# Residue changes in a minibinder for a gammaproteobacterial flagellar protein

The target is a flagellar protein from Gammaproteobacteria.

Target sequence: MAMKLKKIFGIGSALLLMMFSQTGFAASGSYQPSVTLPTIYSRNFTETAYLPVVGSPPATGSITNVSWTWNVVGWPQGLSVYLCQGNTSNCIDISRVRRMSTTAFNNSSPTQQFFYAMRVASGGTVPVAGQTGEVIVSWQ

Starting binder, the first baseline: QPPPRTFKDLFRAMMRIALAGDAGSPASKERFRALFRQLKAKARAGDFGSFSEQQAKGSLYGLAQASSDQEDIDALFDLKDELN

The two are predicted to dock like this:
């Protein structure tokens, strides 16, 4: 009757709280920064554009996916575009794909800043009119 | 005997040399260029190991940016352009 139901409710509430606590992961999340990409006037010179770290990603978080979108006017010859995290020792060449996702930065901290690096090789076309560069950084 | 170096192992070794305080010494340049010959052979064979093609090409850019010797910088961008 009411006392038996209260006992079951009390035990059930404690078990639910413990199960919830035991099965909870650190909150997964994402942030989606953007930057205006520079106009490139010179060949053989690297331009960088830094993406702000927004949304207070957790210091203990681990990246599970990064997707990018980058644009310039047209498809200028000789343009290379790299997506980097932290420094230039951790870059991928994304020159041929304006929009895609990658696991190349997985297990890195979501607090480390991303940036685009852009360079027009010798014989390439300048100026390159930059538009928007964006990433989505996902973690758990 | 240690196993043959992978593309990633060669990249890491070259990066350490390029970023070291003695990177400009003749001995360091010789070591860097010996590793670069091996890296170049792997790149031309498409032997990137655990690296994707995007990661391998990004690594060449990273090495070029870390290097202070213009001949090495030019050679790294030449290899990257060859792979395009």
């Amino acid at each position: 009757m009411a006392m038996k139901l209260k006992k079951i409710f009390g035990i059930g509430s404690a078990l639910l709280l413990m199960m919830f606590s035991q099965t909870g992961f650190a909150a997964s999340g994402s942030y989606q920064p953007s930057v205006t990409l520079p106009t490139i006037y010179s060949r053989n010179f690297t331009e960088t554009a830094y993406l702000p770290v927004v949304g207070s990603p957790p210091a203990t978080g681990s990246i599970t996916n990064v997707s990018w979108t980058w644009n310039v006017v047209g498809w200028p010859q000789g343009l290379s575009v790299y997506l980097c995290q932290g420094n230039t020792s951790n870059c991928i060449d994304i020159s041929r794909v304006r929009r895609m996702s990658t696991t190349a930065f997985n297990n890195s901290s979501p607090t480390q800043q991303f940036f685009y690096a852009m360079r027009v090789a010798s014989g390439g076309t300048v100026p390159v009119a930059g538009q928007t560069g964006e990433v989505i950084v996902s973690w758990q | 005997q240690p196993p043959p170096r992978t593309f990633k192992d060669l990249f890491r070794a070259m990066m350490r040399i390029a970023l070291a305080g003695d990177a400009g010494s003749p001995a360091s340049k010789e070591r860097f260029r010996a590793l670069f010959r091996q890296l170049k052979a792997k790149a031309r064979a498409g032997d990137f190991g655990s690296f994707s093609e995007q990661q391998a090409k990004g690594s060449l850019y990273g090495l070029a940016q870390a290097s202070s010797d213009q001949e090495d910088i030019d050679a790294l961008f030449d290899l990257k352009d060859e792979l395009n």

Every structure and every outcome described here is computed by a model; none has been measured in an experiment.

1. For my report I need a short answer, if you would be so kind: what is the expected effect on binding of changing the binder's lysine 40 to glutamate and glutamine 54 to serine? Binding is expected to diminish, by a plain but not drastic margin, so the baseline stays as it is. Lys40, on helix 2, has no steady contact with the target before or after. Gln54, on helix 3, packs against the target's Asp93 and also bonds to it backbone to backbone. Ser54 keeps that backbone bond and its side chain adds a hydrogen bond to the backbone of Asp93, but the packing goes. The likeliest reason is that serine is too short to cover what glutamine covered.

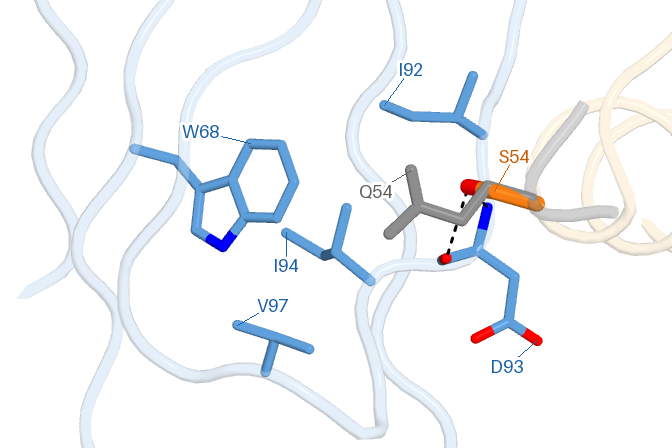
Close-up of glutamine 54 to serine near the target's Trp68, Asp93 and Val97, with the old side chain gray, the new one orange and the target's residues blue. The close-ups each come from a single predicted structure, whose polar contacts are dashed; some don't hold up in repeat predictions, and the text doesn't count them.

2. Are the replacements of tyrosine 61 by methionine and glutamine 65 by histidine tolerated without loss of affinity? No, a large loss of affinity is predicted, and the baseline is kept. Both residues are on helix 3. Tyr61 packs among the target's Thr46, Tyr82, Thr88, Cys91 and Ala117, while Gln65 lies against Thr88. With both changed, the model finds no dependable placement for the binder, so there are no new contacts to compare. Methionine lacks tyrosine's aromatic ring, which may matter in so crowded a spot, though the histidine could share the blame.

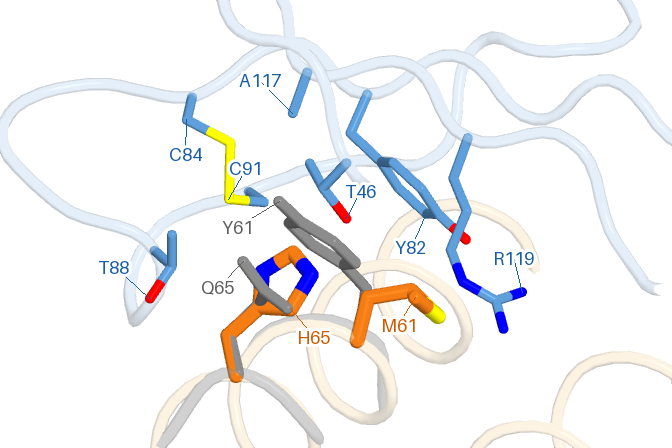
Close-up of tyrosine 61 to methionine and glutamine 65 to histidine, laid onto the earlier design's pose, with the target's Thr46, Tyr82, Thr88, Cys91 and Ala117.

3. How does changing lysine 57 to methionine and phenylalanine 77 to arginine affect this binder compared with the baseline? It probably underperforms the baseline by a wide margin, and neither replacement is kept. Lys57, on helix 3, packs on the target's Asp93 but also has the like-charged Arg96 nearby. Phe77, on helix 4, packs on Arg119. The variant has no trustworthy modelled pose. Methionine gives up the positive charge beside Asp93, and arginine brings a positive charge towards Arg119; either could plausibly hurt, and the pair cannot be separated here.

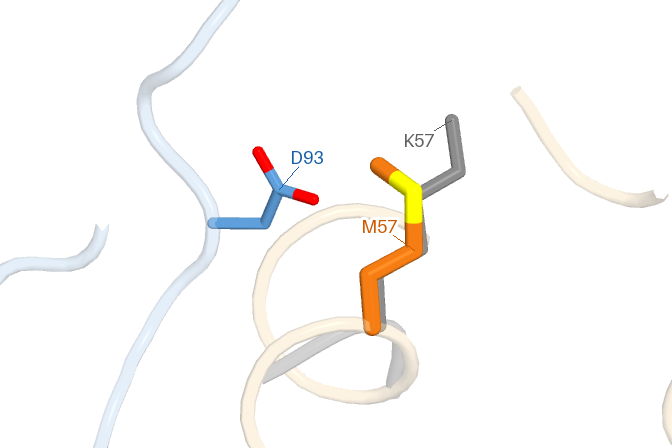
Close-up of lysine 57 to methionine, laid onto the earlier design's pose, with the target's Asp93.

4. Would changing glycine 58 to asparagine and tyrosine 61 to histidine hurt the binder's grip on the target? Yes, the prediction is much weaker binding, and the baseline stands. Gly58, on helix 3, only grazes the target's Tyr82, Cys91, Ile92 and Asp93, whereas Tyr61, on the same helix, is packed among five target residues. The model cannot place this variant with confidence. Histidine is aromatic too, but smaller and more polar than tyrosine, so it may fill the site less well. Asparagine also adds bulk where glycine had none, and may contribute.

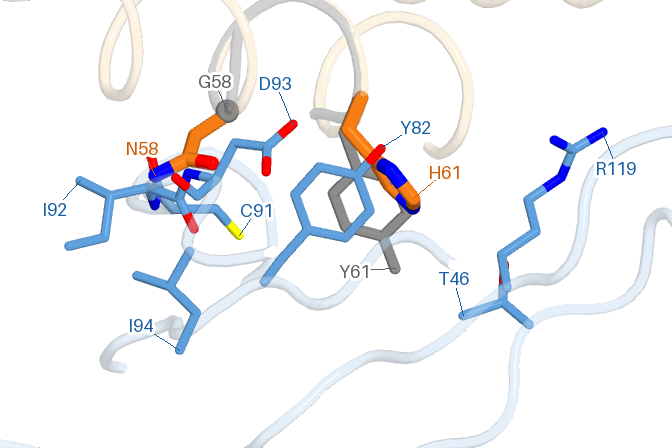
Close-up of tyrosine 61 to histidine and glycine 58 to asparagine, laid onto the earlier design's pose, with the target's Tyr82, Cys91, Ile92 and Asp93.

5. Is the replacement of glutamine 55 by methionine and glycine 58 by valine an upgrade? No, it is predicted to be a downgrade, and a large one; the baseline does not move. Gln55, on helix 3, packs on the target's Ile92 and Ala104, and Gly58 sits lightly against the strand residues Tyr82, Cys91, Ile92 and Asp93. No reliable arrangement emerges once both are changed. Valine is much bulkier than glycine, so crowding at position 58 is a reasonable suspicion, but the methionine's share is unknown.

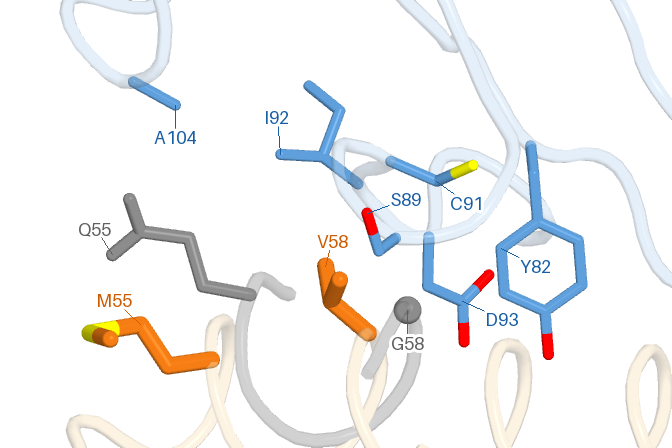
Close-up of glycine 58 to valine and glutamine 55 to methionine, with the target's Tyr82, Cys91, Ile92, Asp93 and Ala104.

6. Is this binder a worse binder than the baseline after glutamine 55 becomes methionine and tyrosine 61 becomes alanine? Yes, it is predicted to bind far worse, and neither change is carried forward. Gln55 loses its modelled place against the target's Ile92 and Ala104, and Tyr61 its place among Thr46, Tyr82, Thr88, Cys91 and Ala117, because the variant's pose cannot be trusted. Alanine is a small stub compared with tyrosine and probably leaves much of that site unfilled. Methionine 55 is again part of a pair, so its own effect stays open.

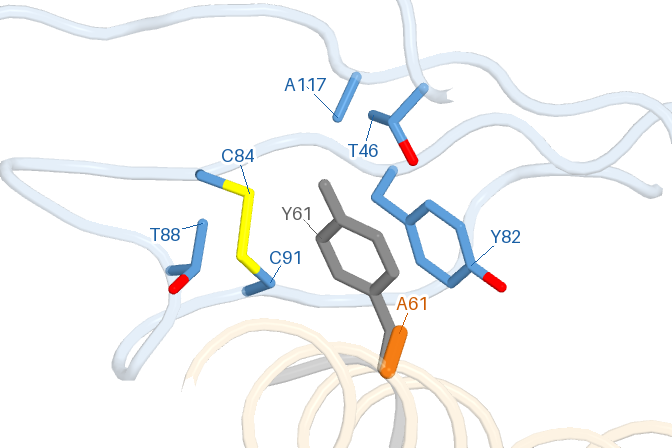
Close-up of tyrosine 61 to alanine, laid onto the earlier design's pose, with the target's Thr46, Tyr82, Thr88, Cys91 and Ala117.

7. A short answer for the report once more, please: what is the expected effect on binding of changing glutamine 54 to phenylalanine and aspartate 81 to glutamate? A large loss is expected, and the baseline remains. Gln54 packs on the target's Asp93 and shares a backbone bond with it; Asp81, on helix 4, makes only marginal contact with Ala121. The model offers no settled pose for the pair. Aspartate to glutamate keeps the charge, so the bulky ring at position 54 is the likelier problem, though this variant does not prove it.

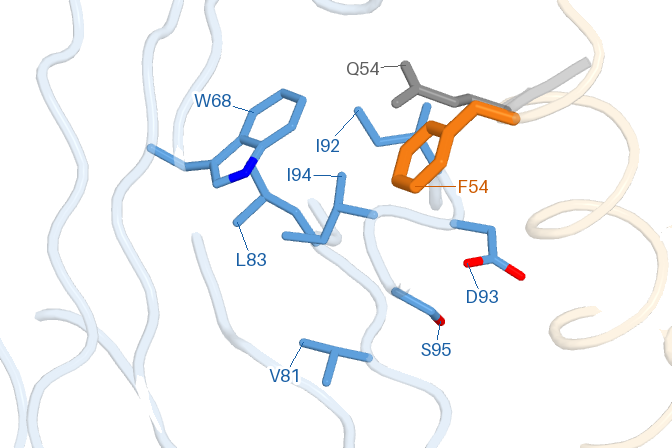
Close-up of glutamine 54 to phenylalanine, laid onto the earlier design's pose, with the target's Trp68, Ile92 and Asp93.

8. Are phenylalanine 11 to arginine and tyrosine 61 to arginine tolerated without loss of affinity? No, the predicted affinity falls heavily, and the baseline is unchanged. Phe11, on helix 1, packs on the target's Ser89, at some distance in sequence from the helix 3 site where Tyr61 sits. With two arginines the model no longer arrives at a believable complex. Tyr61's neighbours, Thr46, Tyr82, Thr88, Cys91 and Ala117, carry no negative charge to pair with an arginine, which may explain part of the loss.

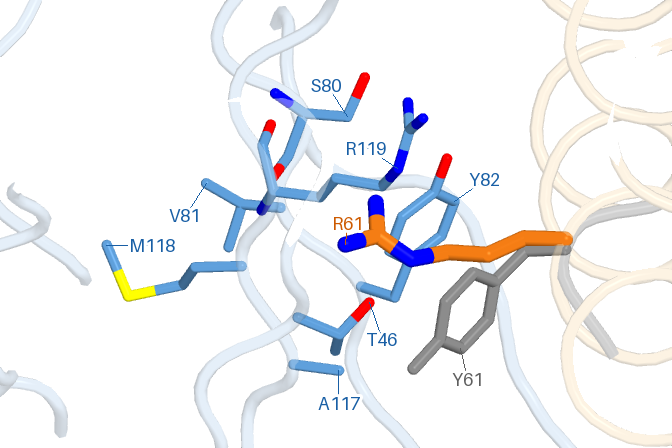
Close-up of tyrosine 61 to arginine, laid onto the earlier design's pose, with the target's Thr46, Tyr82, Ala117 and Arg119.

9. How do glutamine 54 to arginine and glycine 62 to asparagine affect this binder compared with the baseline? It probably underperforms the baseline badly, and both replacements are dropped. Gln54 is the residue against the target's Asp93; Gly62, also on helix 3, lightly touches Thr88. Arginine's positive charge might have been expected to suit Asp93, yet the variant has no dependable pose. The contacts do not explain why, and the added bulk at position 62 could be involved.

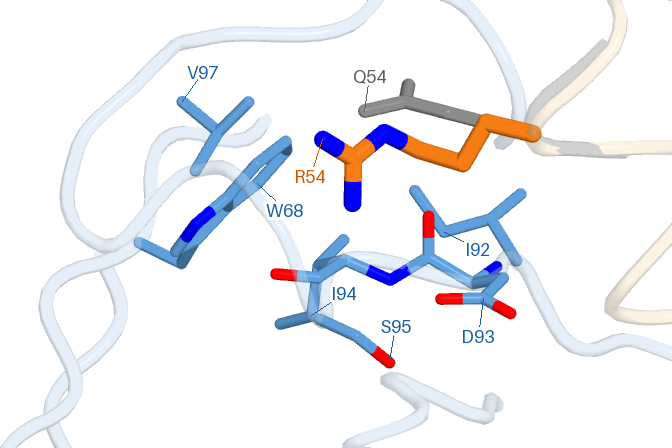
Close-up of glutamine 54 to arginine, laid onto the earlier design's pose, with the target's Trp68, Asp93 and Val97.

10. Would glutamine 55 to leucine and glycine 58 to aspartate hurt the binder's grip on the target? Yes, binding is predicted to weaken greatly, leaving the baseline in place. Gln55 packs on the target's Ile92 and Ala104, and Gly58 lies close to Asp93 among others. The changed binder has no well-defined modelled position. Aspartate 58 would bring a negative charge near the target's own Asp93, a plausible source of repulsion, but leucine 55 changes at the same time.

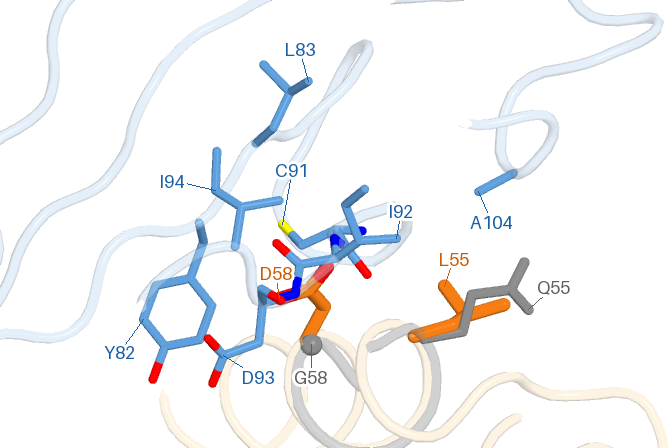
Close-up of glycine 58 to aspartate and glutamine 55 to leucine, laid onto the earlier design's pose, with the target's Tyr82, Ile92, Asp93 and Ala104.

11. Is changing tyrosine 61 to glutamine and phenylalanine 77 to leucine an upgrade? No, a steep downgrade is predicted, and the baseline holds. Tyr61 packs among the target's Thr46, Tyr82, Thr88, Cys91 and Ala117, and Phe77 on Arg119. Both positions lose an aromatic ring, and the model loses its confident placement. The missing rings are a fair suspect, although the pair does not show which one matters more.

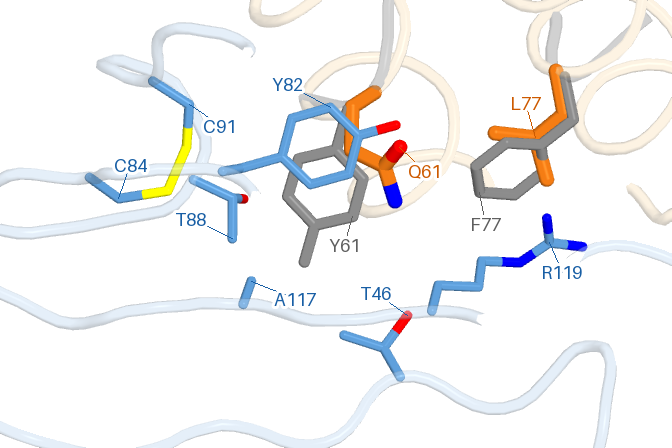
Close-up of tyrosine 61 to glutamine and phenylalanine 77 to leucine, laid onto the earlier design's pose, with the target's Thr46, Tyr82, Cys91, Ala117 and Arg119.

12. Is this binder a worse binder than the baseline after glutamine 54 becomes methionine and glutamine 65 becomes glutamate? No, it is predicted to bind better, and it becomes the new baseline with both replacements. Met54 keeps the backbone bond to the target's Asp93 and now packs on Trp68, Val97 and Met100 as well as Asp93. Glu65 still packs on Thr88 and gains a hydrogen bond to Thr46. A nonpolar side chain probably suits Trp68, Val97 and Met100 better than glutamine does, but the two changes share the credit.

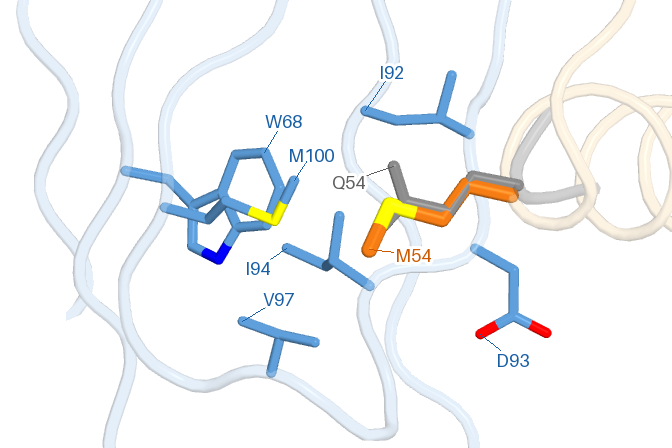
Close-up of glutamine 54 to methionine, with the target's Trp68, Asp93, Val97 and Met100.

13. For the same report, what is the expected effect on binding of changing tyrosine 61 to tryptophan and phenylalanine 77 to arginine? Binding is expected to diminish, plainly though not drastically, so the baseline keeps Tyr61 and Phe77. Trp61 holds all of tyrosine's contacts and adds the target's Cys84. Arg77 still packs on Arg119 but sets like charges close together, and Lys80 on helix 4 loses its hydrogen bond to Ser80. The charge clash is the likelier cause, since the contacts at position 61 survive, though the tryptophan is not cleared.

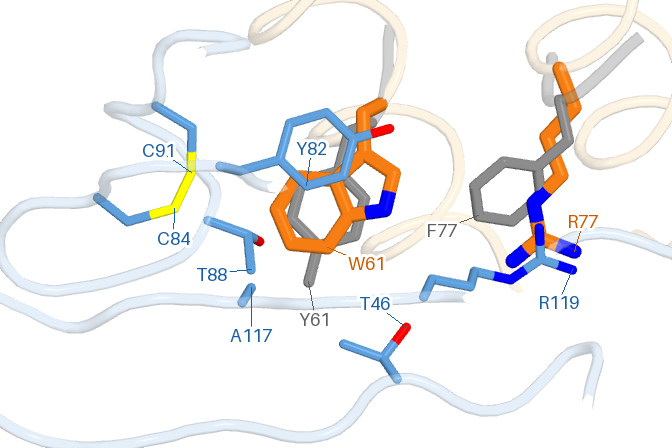
Close-up of tyrosine 61 to tryptophan and phenylalanine 77 to arginine, with the target's Thr46, Tyr82, Cys84, Cys91 and Arg119.

14. Are methionine 54 to glycine and lysine 80 to aspartate tolerated without loss of affinity? No, a large loss is predicted, and the baseline is retained. Gly54 keeps only the backbone bond to the target's Asp93; the packing on Trp68, Asp93, Val97 and Met100 disappears. Lys80 had bonded to Ser80, packed on Tyr82 and formed a salt bridge with Asp93. Asp80 bonds to Tyr82 instead and sits near the like-charged Asp93. Lys57 gains a salt bridge with Asp93, evidently not enough to compensate. Lost side-chain cover and reversed charge both probably count.

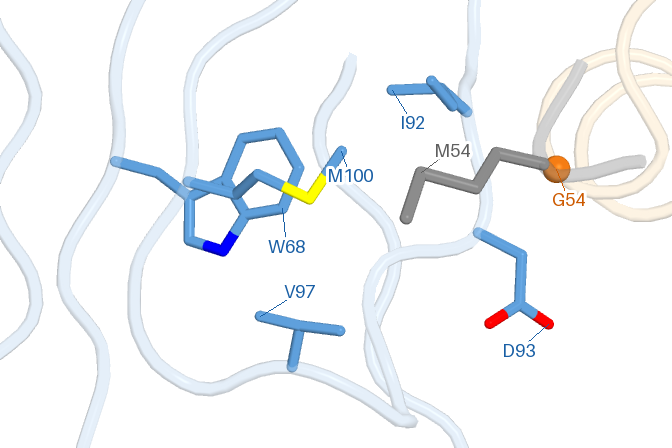
Close-up of methionine 54 to glycine, with the target's Trp68, Asp93, Val97 and Met100.

15. How do glutamine 55 to glutamate and aspartate 81 to leucine affect this binder compared with the baseline? It probably underperforms the baseline by a wide margin, and nothing is carried forward. Gln55 packs on the target's Ile92 and Ala104, while Asp81 scarcely meets Ala121. No firm pose is modelled for the variant. A charged glutamate may sit poorly beside nonpolar Ile92 and Ala104, but the loss of Asp81's charge cannot be ruled out as a factor.

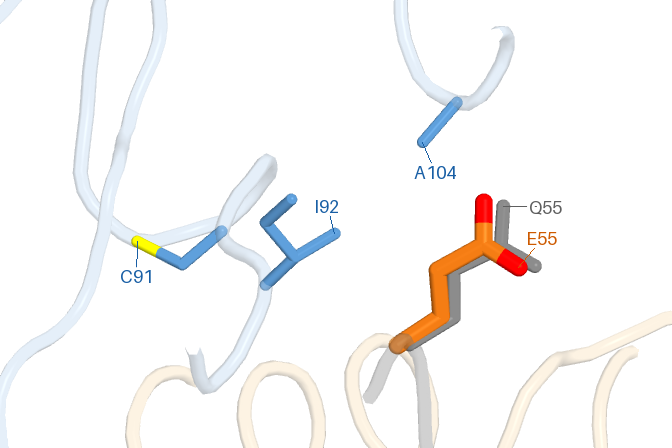
Close-up of glutamine 55 to glutamate, laid onto the earlier design's pose, with the target's Cys91, Ile92 and Ala104.

16. Would tyrosine 61 to arginine and lysine 80 to glutamate hurt the binder's grip on the target? Yes, much weaker binding is predicted, and the baseline is untouched. Tyr61 gives up its packed place among the target's Thr46, Tyr82, Thr88, Cys91 and Ala117, and Lys80 its links to Ser80, Tyr82 and Asp93, with no reliable pose to replace them. Glutamate turns a charge that attracts Asp93 into one that repels it, a likely contributor alongside the arginine.

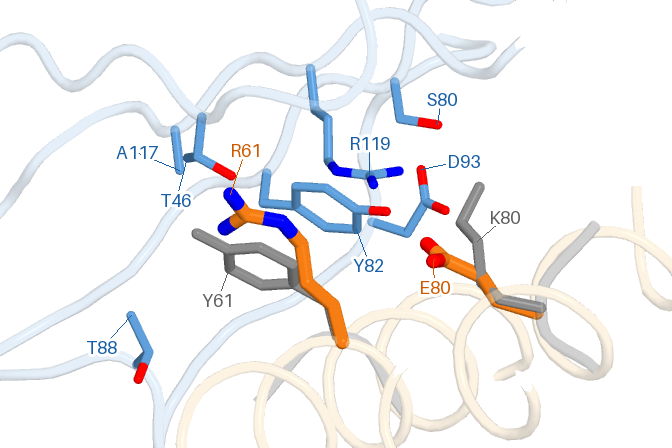
Close-up of tyrosine 61 to arginine and lysine 80 to glutamate, laid onto the earlier design's pose, with the target's Thr46, Ser80, Tyr82, Asp93 and Ala117.

17. Is changing lysine 57 to serine and tyrosine 61 to phenylalanine an upgrade? Yes, an upgrade is predicted, and both replacements enter the baseline. Ser57 still packs on the target's Asp93 and gains a hydrogen bond to it. Phe61 keeps every one of tyrosine's packing partners: Thr46, Tyr82, Thr88, Cys91 and Ala117. Nearby, Glu65 now also packs on Thr46. Tyrosine's hydroxyl group therefore seems dispensable here, while the ring stays; how the gain divides between the two changes is unknown.

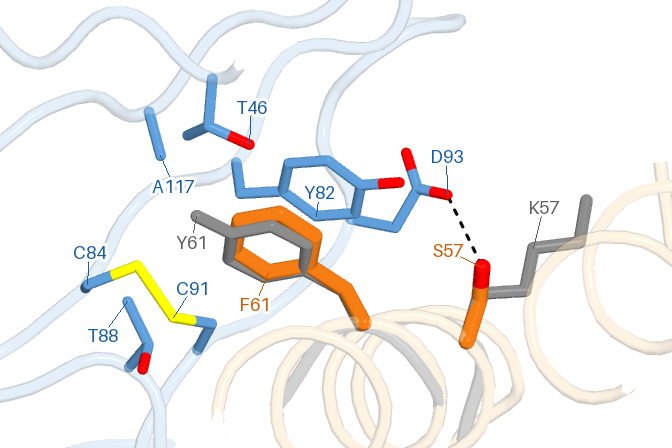
Close-up of tyrosine 61 to phenylalanine and lysine 57 to serine, with the target's Thr46, Tyr82, Cys91, Asp93 and Ala117.

The overall best design is this last variant, which differs from the start by Met54, Ser57, Phe61 and Glu65: QPPPRTFKDLFRAMMRIALAGDAGSPASKERFRALFRQLKAKARAGDFGSFSEMQASGSLFGLAEASSDQEDIDALFDLKDELN

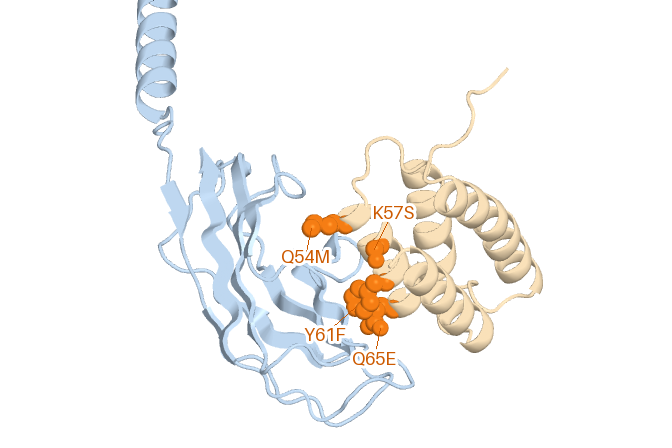
The whole final complex, with the target pale blue, the binder pale orange and the side chains that differ from the start as orange spheres.

What does this target want from a binder? The predictions favor a helix 3 that carries most of the interface. At position 61 they favor a large aromatic side chain: phenylalanine is in the best design and tryptophan keeps the contacts, while methionine, histidine, alanine, glutamine and arginine all appear in variants that fail badly, each beside a second change. At position 54 they favor methionine, which reaches the target's Trp68, Val97 and Met100. Serine and glycine give up packing, and phenylalanine and arginine fare badly in their pairs, so neither nonpolar character nor size is enough by itself.

Around the target's Asp93, serine 57 and lysine 80 both look suitable, and acidic residues at 80 are best avoided. Glutamate 65 pairs well with Thr46. Glutamine 55 and glycine 58 are safest left alone, since every variant that changes them does much worse, though never through one change in isolation. At position 77, phenylalanine against Arg119 is the safer choice; arginine there brings like charges together, and leucine appears only in a failed pair.